Student: The target is a putative pterin-4-alpha-carbinolamine dehydratase from Chloroflexota, or possibly one domain of it.

Target sequence: MKELLYKSEIEAALADLHGWHYMKGCIVKTVKTEGFLKAISFVNSVAKLSEDQSHHPQISINFSKVSLCVTTHDAGGITKKDIELARKIDHIKC

Starting minibinder: SSEVSVEQRVFKREGYTFTYTKRKRGDDISYTLRITSSSGAVLTVTGDRAEMREMASAMRKAMGDDDDDDDDDDDDEKIMFKLMLYLAKIFR

The predicted pose of the binder on its target:
Amino acid sequence: MKELLYKSEIEAALADLHGWHYMKGCIVKTVKTEGFLKAISFVNSVAKLSEDQSHHPQISINFSKVSLCVTTHDAGGITKKDIELARKIDHIKC
Amino acid sequence: SSEVSVEQRVFKREGYTFTYTKRKRGDDISYTLRITSSSGAVLTVTGDRAEMREMASAMRKAMGDDDDDDDDDDDDEKIMFKLMLYLAKIFR
Repeated sequence: MKELLYKSEIEAALADLHGWHYMKGCIVKTVKTEGFLKAISFVNSVAKLSEDQSHHPQISINFSKVSLCVTTHDAGGITKKDIELARKIDHIKC
Repeated sequence: SSEVSVEQRVFKREGYTFTYTKRKRGDDISYTLRITSSSGAVLTVTGDRAEMREMASAMRKAMGDDDDDDDDDDDDEKIMFKLMLYLAKIFR
């Protein structure tokens, strides 16, 4: 059973997404919102998706800027779960 | 080279773990609040003093607290604690 994606597979999957980059064992995205409350609303939506998928990114807020880091710690890298979560996050309106 | 000091406090309330960190590097002071929910979800919020106070004020108003201007008189630790509590109410 193979869960981990090779770098080439990761990059191919990210090409279909918006603003996600592979770095240091994570796929990462930074979203700039109109203000802190908009950042919180976005984070709340991400948290709901994360609960639904039973897969949680690290979420960091710097005022209006939200940074997400998604990885599968148990697998030691990026799996299809990470890509699926990132794709769903891209569908959040902000 | 640069002198750095770090103050950190950990609080546990209602199943959440809150970590308050103040980092001073020369004249630059930043605050980091880390909130770990009972489900293990992690949220980190960072900013300088003015940003953190603005975020606390925005959250207080959004939560429907009809406070006057208590935030202006509170020390930094009280403001950060209030912000952490507000964030915990919306971050599951």

Tutor: Every structure and outcome here is computed rather than measured.

Student: With the starting design as the reference, would the binder bind better or worse after D48A?

Tutor: Neither, the prediction is similar. This binder loop position makes no steady target contact as D or A. The binder's A41 newly meets the target's H56, without evident benefit.

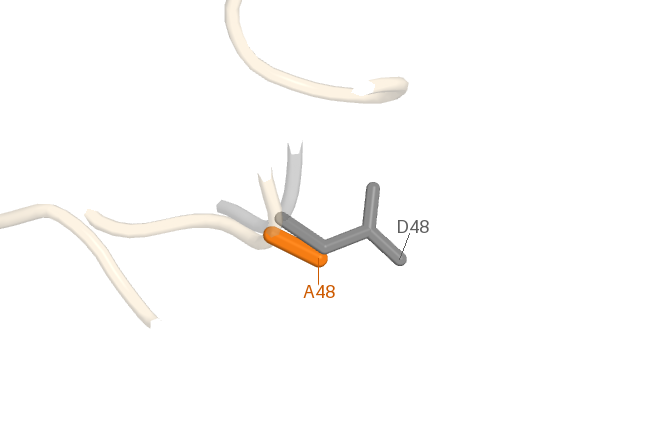
D48A has no target residue near enough to draw; close-ups show old side chains in gray, new ones in orange and target residues in blue. In every panel, a dashed line is a polar contact in that particular model; the text goes by what most predictions agree on, which may be fewer bonds.

Student: Does E54M/F91E weaken or strengthen the association?

Tutor: It is predicted to weaken it. In the binder's first helix, M54 lies against the target's F63, as E54 does. In its second helix, E91 loses the contact F91 makes with the target's V43. New contacts from the binder's A41 and M59 don't compensate. A charge near that hydrophobic surface may be costly, but neither swap is isolated.

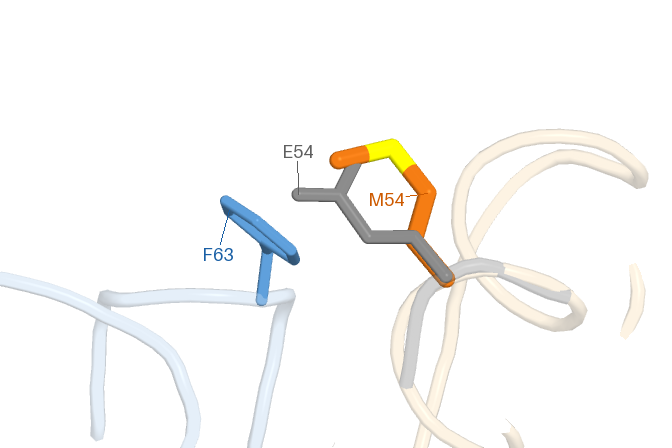
E54M beside the target's F63.

Student: How is binding affected by S39K/T46S?

Tutor: It isn't, really, in the predictions. The binder's loop residue 39 trades a hydrogen bond to the target's E51 for a salt bridge. On the binder's fourth strand, S46 keeps the backbone hydrogen bond to the target's I61 and adds a bond to N62. Such polar contacts compete with water, which may limit their value.

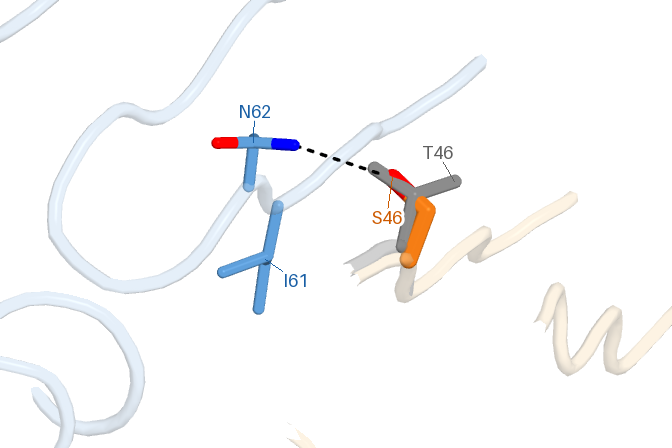
T46S with the target's I61 and N62.

Student: Would binding be better or worse after F91M?

Tutor: Neither, it should be similar by prediction. M91 loses the target's V43, while the binder's M59 picks up the target's I40. An aromatic ring at 91 seems dispensable, so the lost contact alone probably doesn't explain the earlier E54M/F91E result.

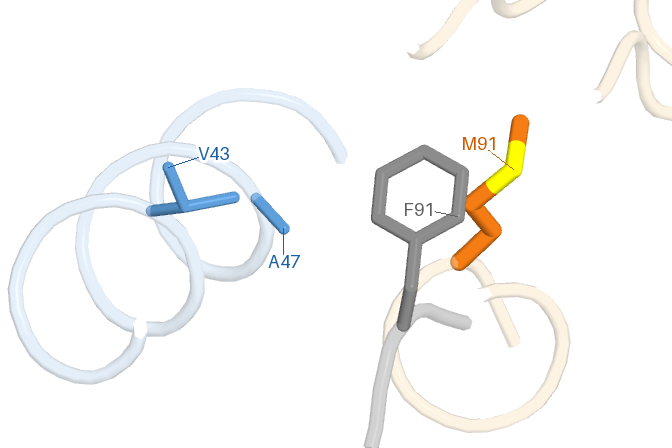
F91M with the target's V43 and A47.

Student: Does L83F weaken or strengthen the association?

Tutor: It strengthens the predicted association and becomes the reference. L83, in the binder's second helix, has no steady target contact, but F83 reaches the target's F36. The larger ring plausibly fills space beside that aromatic side chain. The binder's T46 also gains hydrogen bonds to the target's N62, and its A41 meets H56.

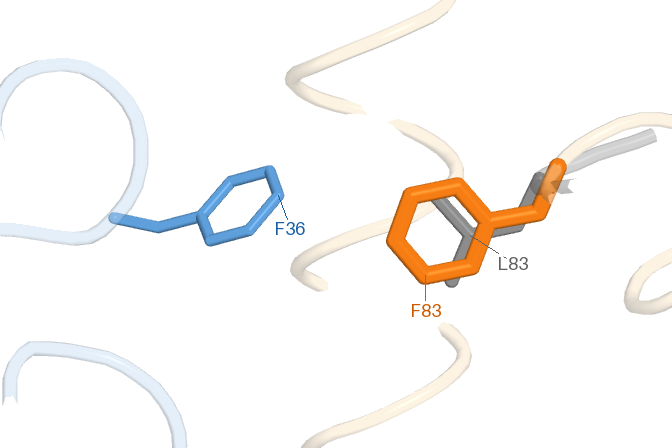
L83F beside the target's F36.

Student: How is binding affected by Q8K?

Tutor: Hardly at all, as modelled. Neither residue at this position in the binder's first strand engages the target. The binder's A62 and F91 lose touch with the target's L37 and A47, respectively, at no apparent cost.

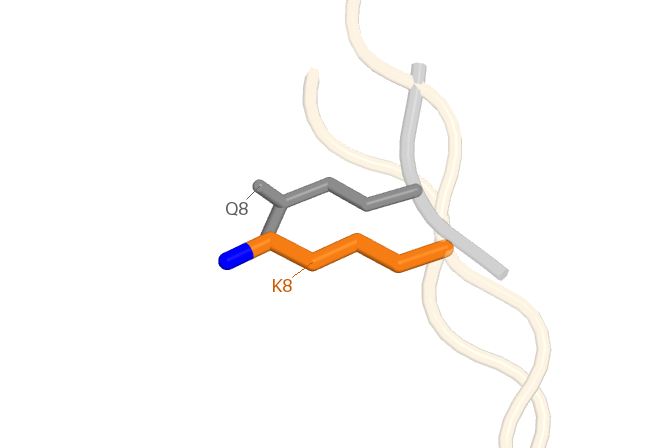
Q8K, with no target residue close enough to draw.

Student: Would the binder do better or worse with K24R/D27N?

Tutor: Neither, expected binding is similar. Position 24 in the binder's second strand and loop position 27 stay clear of the target before and after. The same A62 and F91 contacts drop out, again suggesting they are marginal.

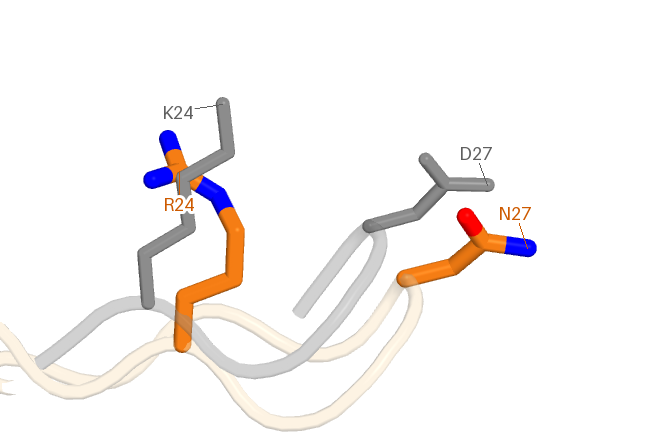
K24R/D27N, with no target residue in range.

Student: Does S39K alone weaken or strengthen the association?

Tutor: It does neither in the predictions. In this reference, S39 only grazes the target's E51 and H56, and K39 makes no steady contact. A flexible lysine near a glutamate doesn't guarantee a salt bridge.

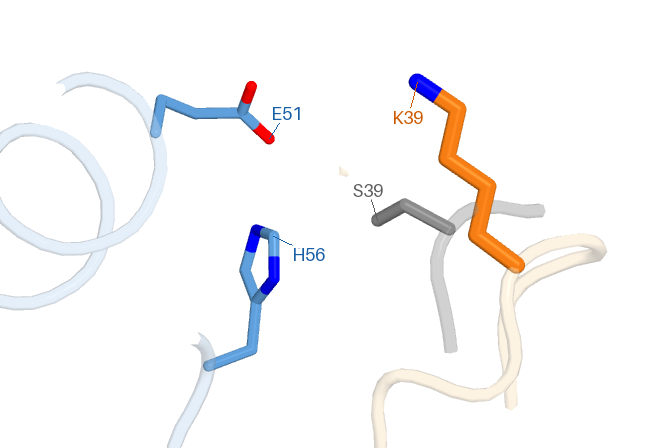
S39K with the target's E51 and H56.

Student: How is binding affected by S39K/F91L?

Tutor: Positively, the predictions say, and both swaps join the reference. K39 now forms a salt bridge with the target's E51, while L91 gives up F91's contact with the target's A47. Since S39K alone changes little, F91L seems to matter, by itself or in combination. Perhaps a smaller hydrophobic side chain lets the helix settle, but the contacts don't establish that.

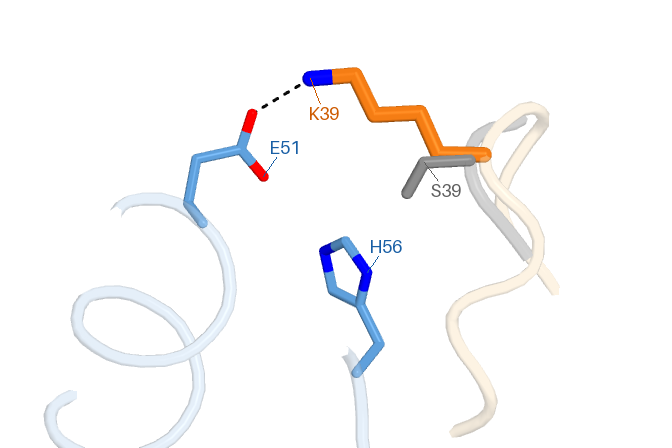
S39K near the target's E51 and H56.

Student: Would binding be better or worse after I90Q?

Tutor: Much worse, by prediction. I90, in the binder's second helix, nestles against I40, V43 and N44 of a target helix. Q90 still touches I40 and N44 and even hydrogen-bonds to N44, but loses V43. The binder's T46 also loses a bond to the target's N62. A polar amide is probably a poor substitute for branched hydrocarbon on this largely nonpolar patch.

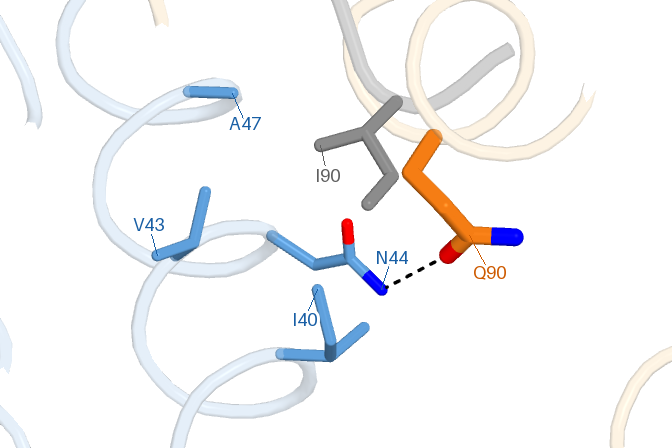
I90Q with the target's I40, V43, N44 and A47.

Student: Does L43F/I90M weaken or strengthen the association?

Tutor: It greatly weakens the modelled association. The binder's L43, on its fourth strand, rests against the target's I59 and I61, whereas F43 keeps I59 but trades I61 for the target's V43. M90 retains only the target's I40, and the binder's T46 again loses a bond to N62. Both replacements are hydrophobic, so shape seems to matter, though the blame can't be divided between them.

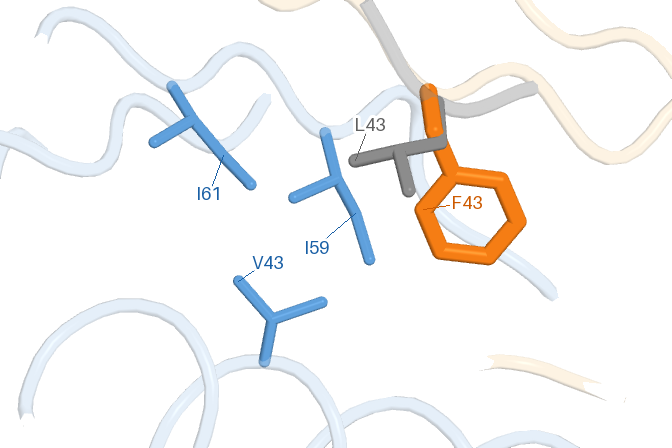
L43F with the target's V43, I59 and I61.

Student: How is binding affected by E54V/M55W?

Tutor: Negatively, and the predicted drop is large. In the binder's first helix, the shorter V54 no longer reaches the target's F63. W55 touches the target's F36 and F63, as M55 does, but the binder's T46 loses its hydrogen bonds to N62. The bulky, rigid ring may push the neighboring strand out of place, although either swap could be responsible.

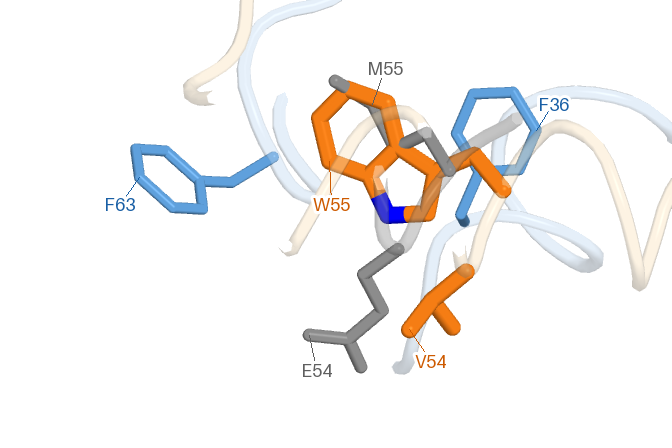
E54V/M55W with the target's F36 and F63.

Student: Would the binder bind better or worse after K89N?

Tutor: Better, according to the predictions, so this becomes the reference. Neither K89 nor N89 makes a steady target contact, so the contacts don't explain the gain. The position adjoins I90 in the binder's second helix, and an indirect effect is possible.

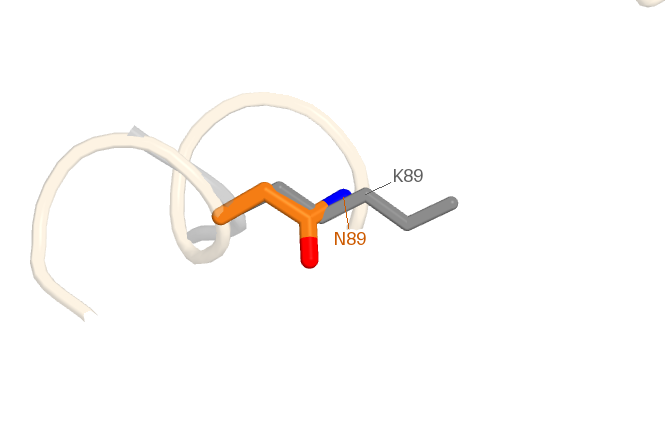
K89N, with no target residue close enough to draw.

Student: Does S2N/L85F weaken or strengthen the association?

Tutor: It is expected to do neither. Position 2 is near the binder's N-terminus and 85 is in its second helix, and neither engages the target before or after. Unlike F83, this added ring finds no partner across the interface.

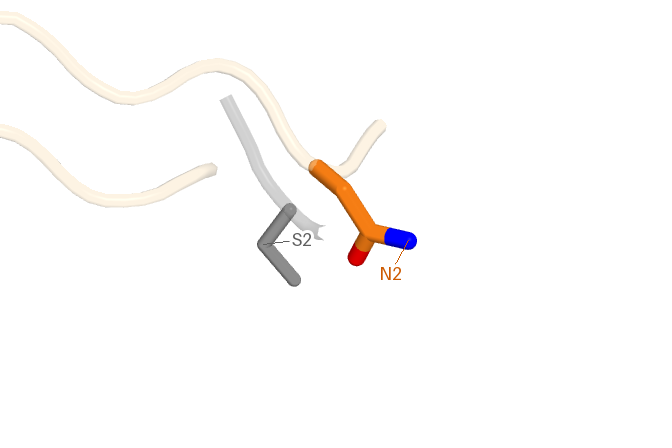
S2N, with no target residue in range.

Student: How is binding affected by T46S alone?

Tutor: It isn't, really, as computed. S46 keeps the backbone hydrogen bonds to the target's I61 and N62 but loses T46's additional bond to N62. That bond looks dispensable, so its loss probably doesn't account for the large drops in earlier trials.

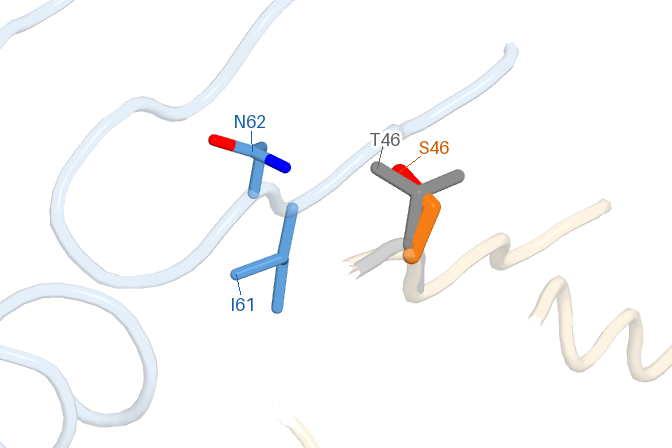
T46S beside the target's I61 and N62.

Student: Would binding be better or worse after D70E/D73E?

Tutor: Neither, it is predicted to be similar. Both swaps lengthen a side chain but keep its charge, in an acidic binder loop where neither position steadily touches the target.

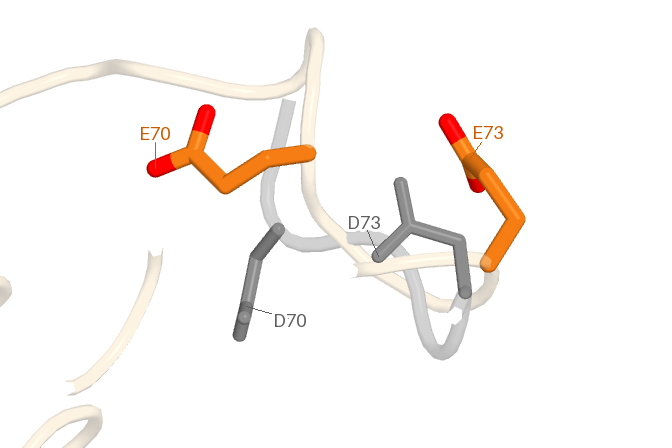
D70E/D73E, with the old binder laid onto the new pose and no target residue close enough to draw.

Student: Does T46S/A62L weaken or strengthen the association?

Tutor: Neither, in the predictions, so the reference stays. S46 again keeps its backbone bonds and loses the additional one to the target's N62. In the binder's first helix, L62 sits against the target's L37, which A62 only brushes. That extra hydrophobic contact brings no clear gain, perhaps because it lies at the edge of the interface.

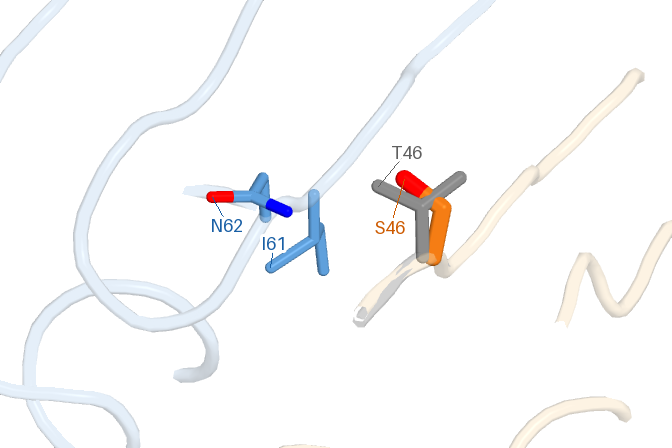
T46S with the target's I61 and N62.

Student: Which design comes out best overall?

Tutor: The reference carrying S39K/L83F/K89N/F91L. Its predicted binding is far better than the starting design's, and its interface is modelled with confidence.

Final sequence: SSEVSVEQRVFKREGYTFTYTKRKRGDDISYTLRITSSKGAVLTVTGDRAEMREMASAMRKAMGDDDDDDDDDDDDEKIMFKFMLYLANILR

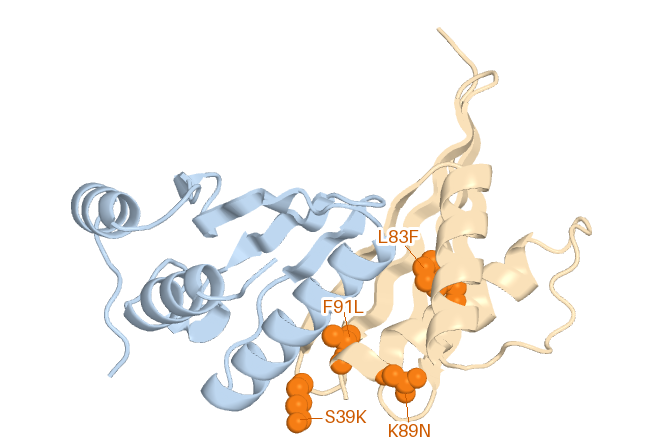
The whole final complex, with the target in pale blue, the binder in pale orange and side chains that differ from the start as orange spheres.

Student: So what does this target want from a binder?

Tutor: The predictions favor a paired strand with closely fitted hydrophobic side chains alongside. The binder's V42, T44 and T46 make backbone hydrogen bonds along the target's I59 to N62, with serine also tolerated at 46. The binder's L43 and V45 cover the strand's isoleucines.

From the binder's helices, the predictions favor an aromatic ring at 83 against the target's F36, and a branched hydrophobic residue, isoleucine, at 90 against the target's I40, V43 and N44. The binder's M55, A58 and M59 also surround F36, while its long E54 and flexible M55 meet the target's F63. At the margins, the favored design has K39 paired with the target's E51, plus N89 and L91, whose roles remain unexplained.

The predictions argue against polar glutamine at 90, even with its new hydrogen bond, and against reshaping the hydrophobic contacts through L43F/I90M or E54V/M55W. They also disfavor E54M/F91E, possibly for bringing a charge near the target's hydrophobic helix face.